# Designing a minibinder against (d)CMP kinase

The target is (d)CMP kinase from an Alphaproteobacteria bacterium.

Target sequence: MKKPIITIAGSLGSGKSSTARAVAAALGFRHFSSGDLFRQLAVERGESIEAMNISAEVQRDIDLKVDNLLQEMYRTDDKLVIDSRMAWHWMPESFKVFLVLDPDTAAARIFGDLQGKGRLSEDATSIEEVRASIDRRFASEQKRYAALYGVNATDLLNFDIVVNTKHNDLKTVTAIVCAAYRAWQADDTN

Starting binder sequence: MSELEKKFEKVFKLARKLEKKVKTPEDLEKYKEPYEEVKKFYKSVGVKDDLDSKIKELKEALK

The predicted pose of the binder on its target:
């Protein structure tokens, strides 16, 4: 049975939150960010919001609280667009979107943003260091998801559509997701 | 309904039909044209599909 819920996962720098916000606005749905909740819970515990500075025990505790909220929202709410790497797992009757961007393009975009803000540090002064940071964060996340949930979160067969964002701007990606969702919802059946 | 939405509706319907109807290797040849149409559309919008995986499974079952 299909629910009026869209889950948007994506690789680093793919525009997951921006796309989710735009899709929610276009459909009249509410936007929820599991990353924002994670950061809020980390601040409440007096932790740094940098993932690499959070202990494994604290990380797991926050992940479980986010998961519990997602499951509650799935049970009690609708008309949601949820940007989350894992909501597709908890919300099987949702329209499941994955936004993909190759890590070299992602590094270039992230590096450009840092240059534009004048916030480059010694550790992130090169595109190569940004690329390495992306790889480390990706590997750490995959270990965590496998350990906690027993899934390969990057298996594209988990998702209803996978949209490449390299050559599609936000407006185009938003239009694709909205059109595909409406067609998926109307493709009723049994 | 937008033109893009109509195209997605067509291809989702075809994909669902293929999943229900294609049970044997002979069925793969019968539905080859609709399958290629779906692949062409998905490529044009930068979307991936799982039809290739389904066809691979059916071909392996032949062996």
């Amino acid at each position: 049975m299909k629910k009026p819920i869209i889950t948007i996962a994506g690789s680093l720098g793919s525009g997951k939150s921006s796309t989710a916000r735009a899709v929610a606005a276009a459909l009249g749905f509410r936007h929820f960010s599991s990353g924002d909740l994670f950061r809020q819970l980390a601040v409440e515990r007096g932790e740094s919001i940098e993932a690499m500075n959070i202990s494994a025990e604290v990380q797991r505790d926050i992940d479980l609280k986010v998961d519990n909220l997602l499951q509650e929202m799935y049970r009690t709410d609708d008309k949601l667009v949820i940007d989350s790497r894992m909501a597709w797992h908890w919300m099987p009757e949702s329209f499941k979107v994955f936004l993909v961007l190759d890590p070299d393009t992602a590094a270039a975009r992230i590096f450009g943003d840092l240059q534009g803000k004048g916030r480059l540090s010694e550790d992130a002064t090169s595109i190569e260091e940004v690329r390495a940071s992306i790889d480390r964060r990706f590997a750490s996340e995959q270990k965590r998801y496998a350990a906690l949930y027993g899934v390969n979160a990057t298996d594209l067969l988990n998702f209803d559509i996978v949209v490449n964002t390299k050559h599609n701007d936000l407006k185009t990606v938003t239009a694709i997701v909205c059109a595909a969702y409406r067609a998926w919802q109307a493709d009723d059946t049994n | 309904m937008s033109e893009l939405e109509k195209k997605f509706e067509k291809v989702f319907k075809l994909a669902r039909k293929l999943e229900k109807k294609v049970k044997t290797p002979e069925d793969l040849e019968k539905y080859k044209e609709p399958y290629e149409e779906v692949k062409k559309f998905y490529k044009s919008v930068g979307v991936k599909d799982d039809l290739d995986s389904k066809i691979k499974e059916l071909k392996e079952a032949l062996k």

All structures and binding effects described here are computed, not measured.

## Trial 1

If the starting binder, our first template, acquires Phe8 to Glu, which way does predicted binding move?

Prediction: Downward, most likely, so the change is dropped. Neither design docks reliably, which leaves no contacts to compare. One possibility is that this position in the binder's first helix prefers a nonpolar side chain to a charged one.

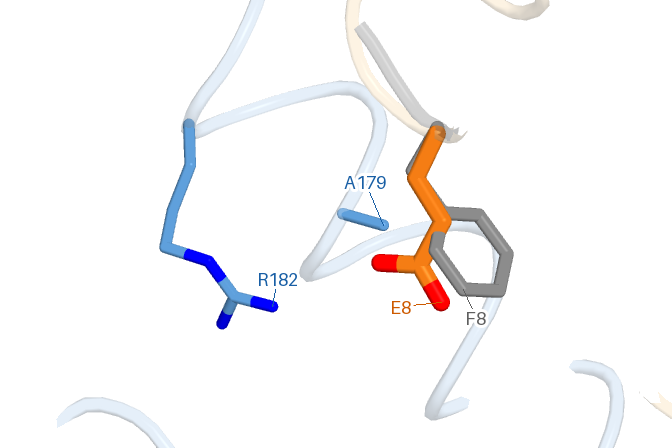
Phe8 to Glu near target Ala179 and Arg182, with the old binder laid onto the new pose (old side chain gray, new one orange, target residues blue). Here and below, any dashes link polar atoms that lie close in one sampled model; a bond that most other predictions lack is treated as absent in the text.

## Trial 2

What effect does Lys48 to Tyr have on modelled affinity?

Prediction: No discernible effect, and the template keeps Lys48. Whereas the template has no dependable placement, the variant rests loop residue Tyr48 against target Val162, with a hydrogen bond between their backbones. These contacts bring no clear gain.

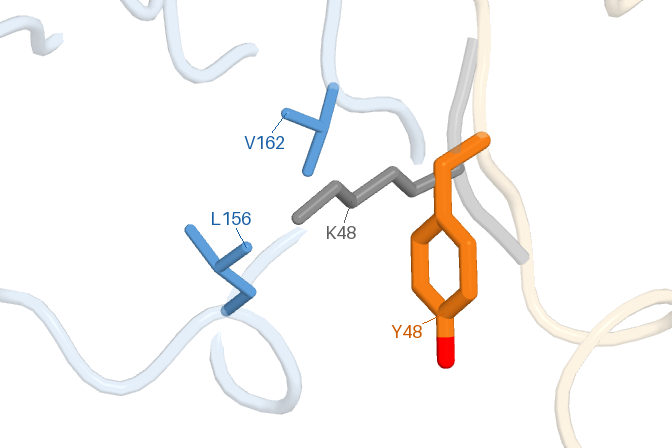
Lys48 to Tyr, with target Leu156 and Val162.

## Trial 3

Is binding expected to be tighter, looser or the same with Glu5 to His?

Prediction: Looser, so Glu5 stays. The change removes a negative charge from the binder's first helix, but docking is uncertain with either residue, and contacts cannot explain the loss.

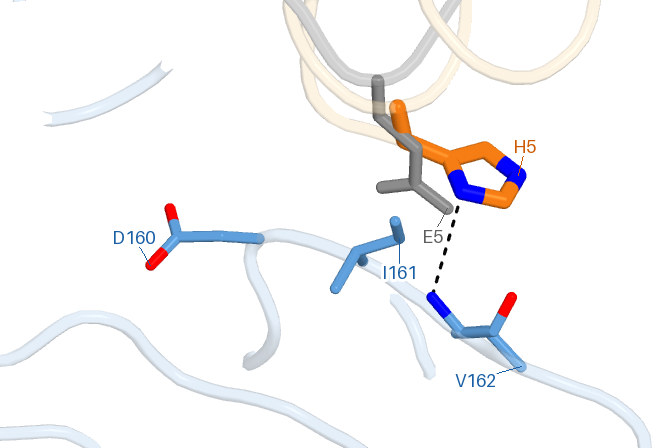
Glu5 to His near target Asp160, Ile161 and Val162, with the old binder laid onto the new pose.

## Trial 4

Is computed binding lower or higher after Glu60 to Lys?

Prediction: Neither; it is essentially the same, and Glu60 is retained. The template's contacts are unknown, and Lys60, in the binder's third helix, makes no lasting contact with the target. That may be why reversing the charge matters so little.

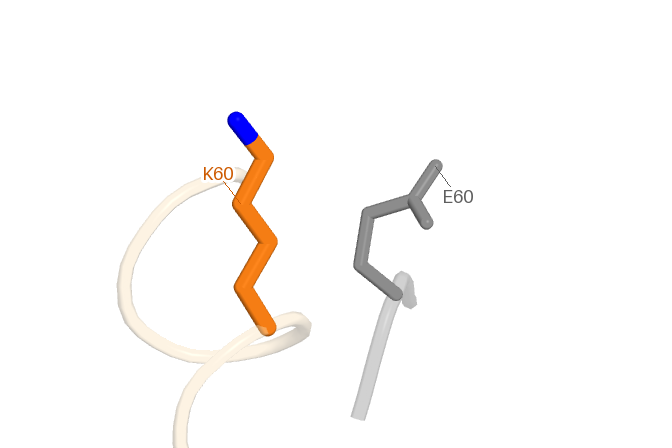
Glu60 to Lys, with the old binder laid onto the new pose and no target residue near enough to draw.

## Trial 5

Suppose the template takes on Ser53 to Leu: where does predicted binding go?

Prediction: Probably nowhere, and the change is not kept. Leucine offers more nonpolar surface than serine, but from this spot in the binder's third helix it finds no steady partner on the target.

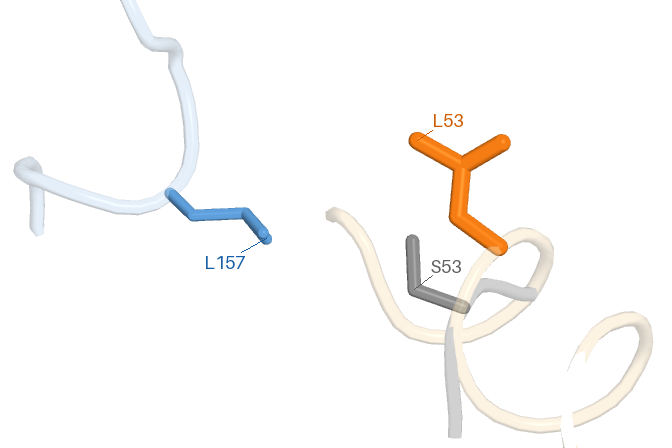
Ser53 to Leu, with target Leu157.

## Trial 6

How does Val47 to Phe affect computed affinity?

Prediction: Affinity decreases, so Val47 remains. An aromatic ring may be too bulky for this binder loop, although neither design settles on the target well enough to show it.

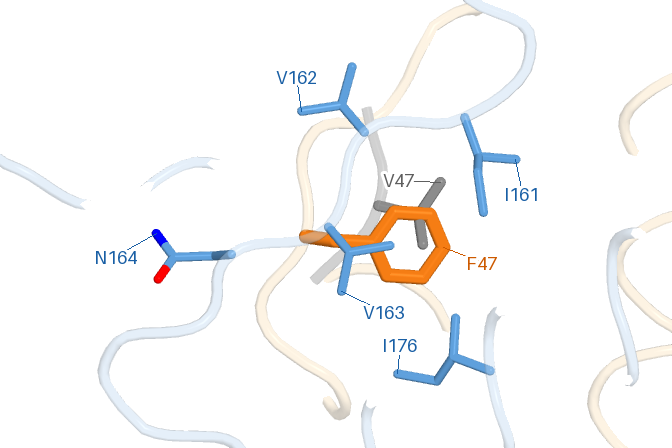
Val47 to Phe, with target Ile161 through Asn164 and Ile176.

## Trial 7

What is the verdict on Asp50 to Ile: tighter, looser or the same modelled binding?

Prediction: About the same, and the template is unchanged. A branched nonpolar side chain replaces an acid in the binder's third helix. The binder's placement stays unresolved, so there are no contacts to interpret.

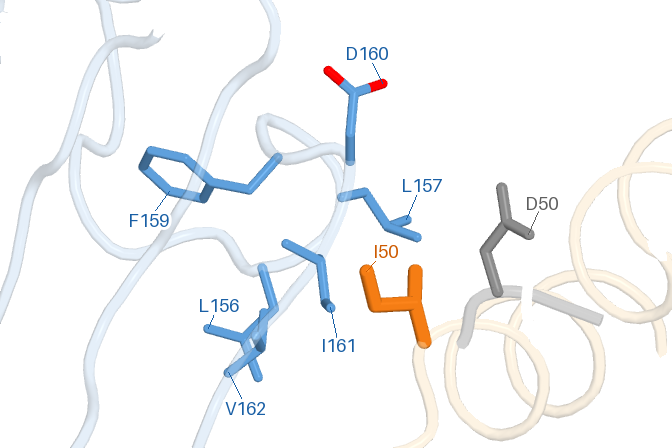
Asp50 to Ile, with target Leu156, Leu157 and Phe159 through Val162.

## Trial 8

Does Phe8 to Met leave predicted binding lower or higher?

Prediction: Much higher, and this variant becomes the template. The binder now takes a defined position, with its Met8 against Ala175 and Ile176 on a target helix. Methionine is nonpolar, unlike glutamate, and more pliable than phenylalanine, so it plausibly moulds better to this hydrophobic surface.

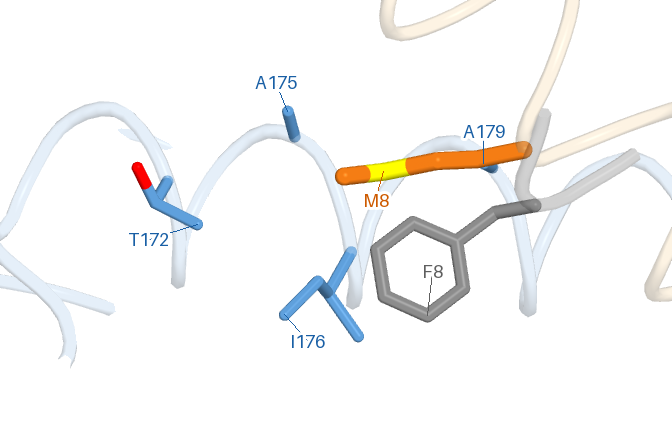
Phe8 to Met near target Thr172, Ala175, Ile176 and Ala179, with the old binder laid onto the new pose.

## Trial 9

If the template acquires Glu9 to Ile, Phe12 to Tyr and Lys48 to Trp together, which way does modelled binding move?

Prediction: Sharply upward, most likely, and all three changes enter the template. Binder Glu9 lies against target Ala179 and Arg182, whereas Ile9 covers Ala179 and Ala183, a natural nonpolar match. Binder Phe12 touches target Ile161, Ile176, Ala179 and Ala180; Tyr12 keeps Ile161 and trades the others for Ala183 and Trp184. Binder Trp48, like the lysine it replaces, meets target Leu156 and Val162 and bonds to the Val162 backbone.

Elsewhere, binder Glu5 and Met8 gain contact with target Ala179, and binder Val47 with target Ile176, while Met8 leaves target Ala175. Binder Arg16 loses contact with target Ala183 but also escapes the like charge of target Lys2. Better nonpolar coverage may explain the gain, but no single change can be credited.

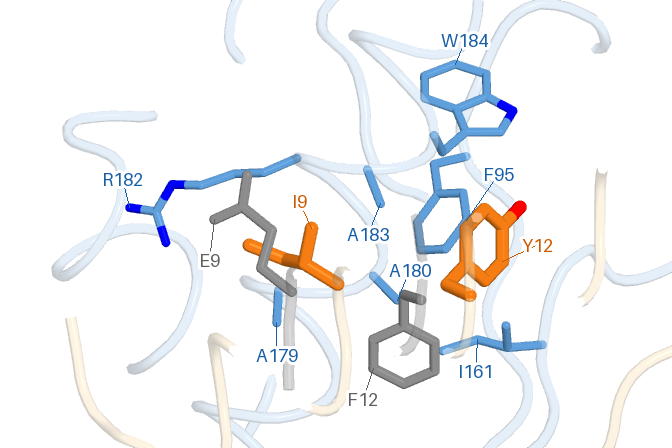
Phe12 to Tyr and Glu9 to Ile, with target residues including Ile161, Ala179, Ala183 and Trp184.

## Trial 10

What does Lys20 to Arg do to predicted affinity?

Prediction: Nothing discernible, so Lys20 stays. Both positive side chains form a salt bridge with target Asp187 and lean on target Thr189. Arginine adds a hydrogen bond to Thr189, but a bond to this loop at the target's end may be worth little.

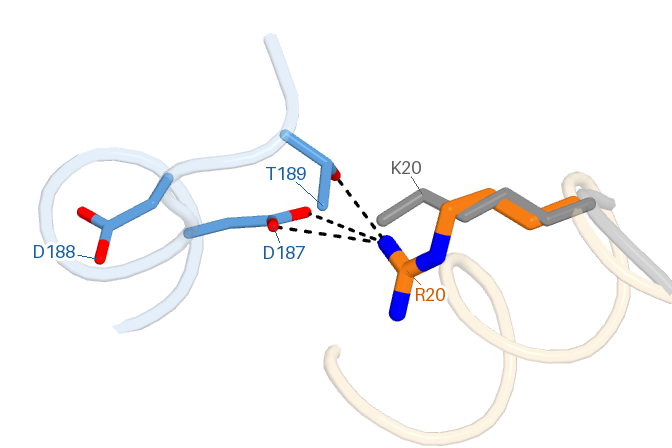
Lys20 to Arg, with target Asp187, Asp188 and Thr189.

## Trial 11

Does Asp49 to Ser make computed binding tighter, looser or the same?

Prediction: Looser, and the change is discarded. In the binder's loop, Asp49 grazes target Asp160 and Ile161, while serine holds no consistent contact. Binder Val47 also loses target Ile176, although binder Arg16 gains a salt bridge with target Asp187. Aspartate may help seat the loop, since its own light contacts hardly explain the loss.

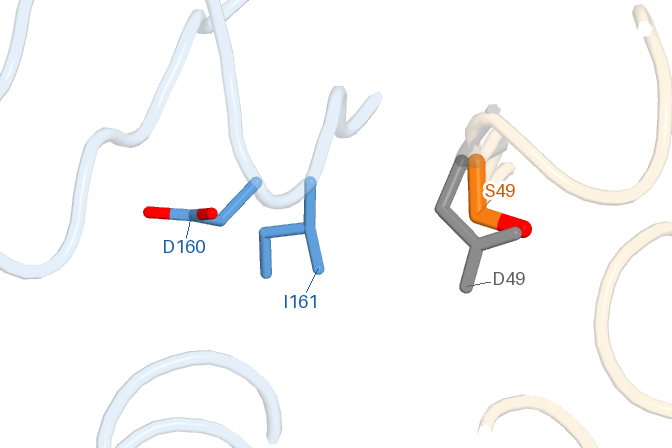
Asp49 to Ser, with target Asp160 and Ile161.

## Trial 12

Is expected binding lower or higher after Leu4 to Lys?

Prediction: Much lower, so the template keeps Leu4. The leucine only brushes target Thr172, Ala175 and Ile176. Lysine presses against Ile176, and neighbouring binder Glu5 loses its salt bridge with target Arg182. The cost may come from both that lost bridge and a charge placed beside a nonpolar patch.

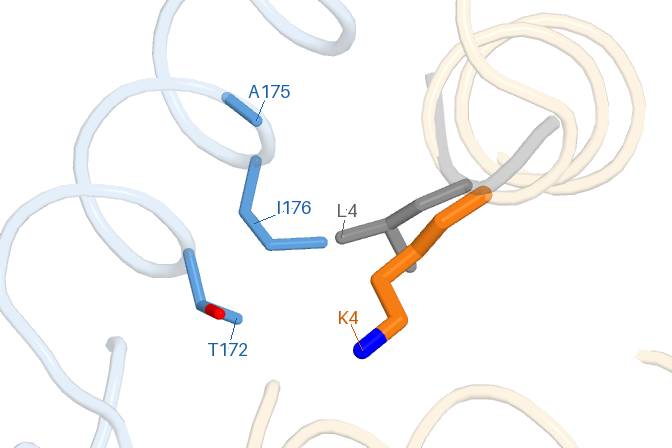
Leu4 to Lys, with target Thr172, Ala175 and Ile176.

## Trial 13

Suppose the template receives Met8 to Leu, Val45 to Arg and Val47 to Leu: where does predicted binding go?

Prediction: Steeply downward, most likely, and none of the changes is kept. In the template, all three binder residues touch target Ile176; Met8 also meets target Ala179, and Val45 makes a backbone hydrogen bond to target Asn168. The variant no longer docks convincingly. Added charge and altered shapes may disrupt the nonpolar cluster around Ile176, but the individual effects cannot be separated.

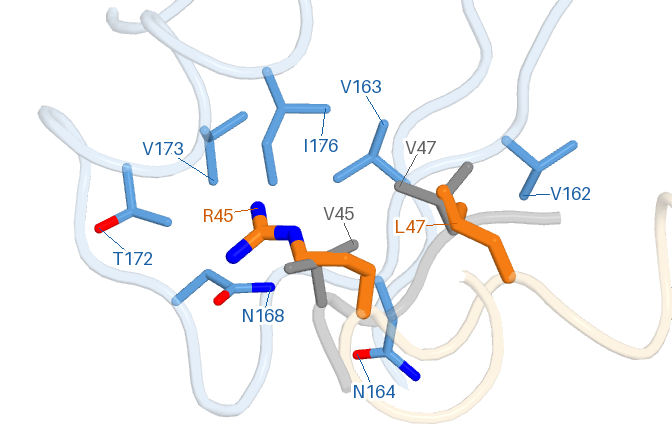
Val47 to Leu and Val45 to Arg, with the variant laid onto the template's pose near target residues including Asn164, Asn168 and Ile176.

## Trial 14

How does modelled affinity respond to Met8 to Ile?

Prediction: It decreases greatly, so Met8 remains. Isoleucine preserves the contacts with target Ile176 and Ala179 and adds Ala180. However, binder Lys13 loses target Ala183, and binder Val45 loses target Ile176. A side chain that branches next to the backbone may disturb how the surrounding surfaces meet. Together with the phenylalanine result, this suggests that being nonpolar is not enough here.

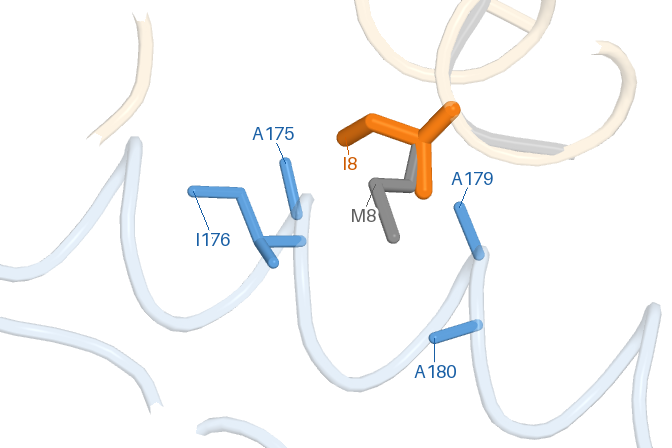
Met8 to Ile, with target Ala175, Ile176, Ala179 and Ala180.

## Trial 15

What is the verdict on Gly46 to Tyr: tighter, looser or the same predicted binding?

Prediction: Far looser, and Gly46 is retained. This binder loop glycine shares a backbone hydrogen bond with Asn164 on a target strand. Tyrosine loses the bond and only skims target Asp160 as the binder shifts. Binder Glu5, Met8 and Tyr12 lose target Ala175, Ala179 and Trp184, respectively, while binder Leu4 gains Ala175 and Tyr12 gains Ala180. Glycine's small size and backbone freedom probably let the loop pair with the strand.

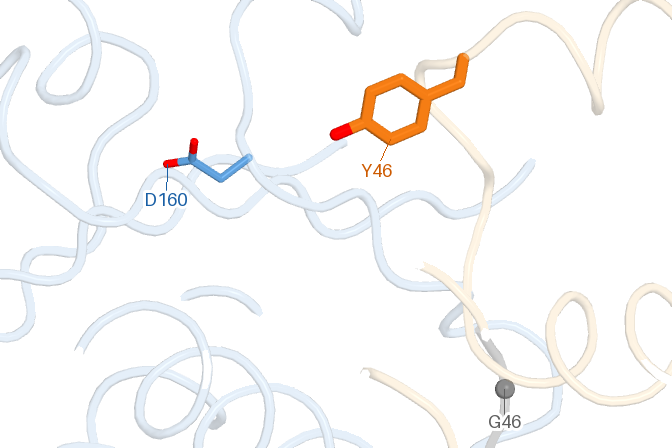
Gly46 to Tyr near target Asp160, with the old binder laid onto the new pose.

## Trial 16

Is computed binding lower or higher after Asp50 to Ser?

Prediction: Higher, and Ser50 joins the template. Both residues make only glancing contact with target Leu157, so the differences lie elsewhere. Binder Trp48 now reaches Leu157 and binder Leu4 settles on target Ile176, although binder Val47 leaves Ile176 and binder Lys20 loses its salt bridge with target Asp187. A small, neutral, polar residue may let the adjacent loop sit better. Isoleucine also removes the charge but brings no gain in trial 7, albeit on a template that docks unreliably.

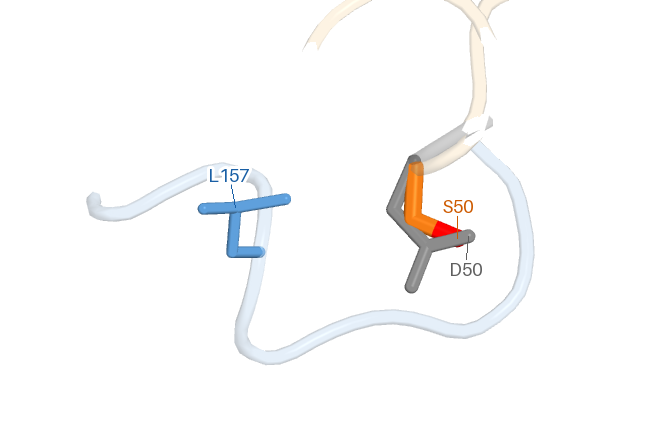
Asp50 to Ser, with target Leu157.

## What this target wants from a binder

The best design overall carries Phe8 to Met, Glu9 to Ile, Phe12 to Tyr, Lys48 to Trp and Asp50 to Ser. It is predicted to bind far better than the starting binder, and its interface is modelled with confidence.

Final binder sequence: MSELEKKMIKVYKLARKLEKKVKTPEDLEKYKEPYEEVKKFYKSVGVWDSLDSKIKELKEALK

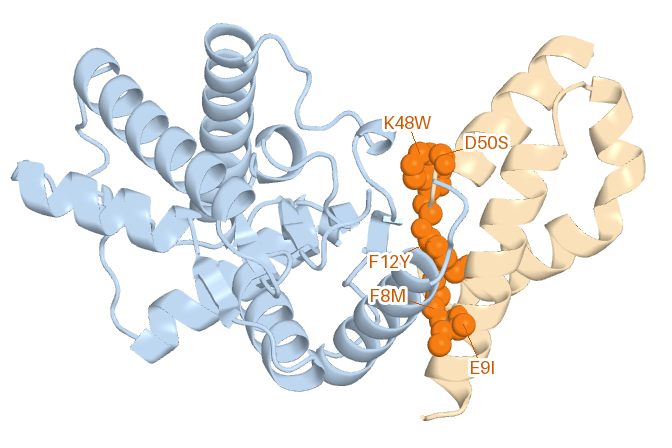
The whole final complex, with the target pale blue, the binder pale orange and side chains that differ from the start as orange spheres.

The predictions favor a largely nonpolar face on the binder's first helix, laid along the target helix from Ala175 to Trp184. Flexible, unbranched Met8 has the clearest support, and Leu4 is much preferred to lysine. Ile9 and Tyr12 extend this face, though they are tested only as a group with Trp48. At the edges, binder Glu5 pairs with target Arg182, binder Lys13 rests on target Ala183, and either lysine or arginine serves at binder position 20.

They also favor a binder loop whose backbone pairs with a target strand, Gly46 with target Asn164 and Trp48 with target Val162. The tryptophan also covers target Leu156 and Leu157, while binder Val45 meets target Ile176 and binder Asp49 meets target Ile161. Small, neutral serine suits binder position 50.

In the binder, the predictions argue against glutamate, phenylalanine or isoleucine at position 8, lysine at 4, histidine at 5, aromatic bulk at 46 or 47, and serine at 49. An added contact does not by itself raise predicted affinity; what appears to matter is keeping the helix and the loop seated together.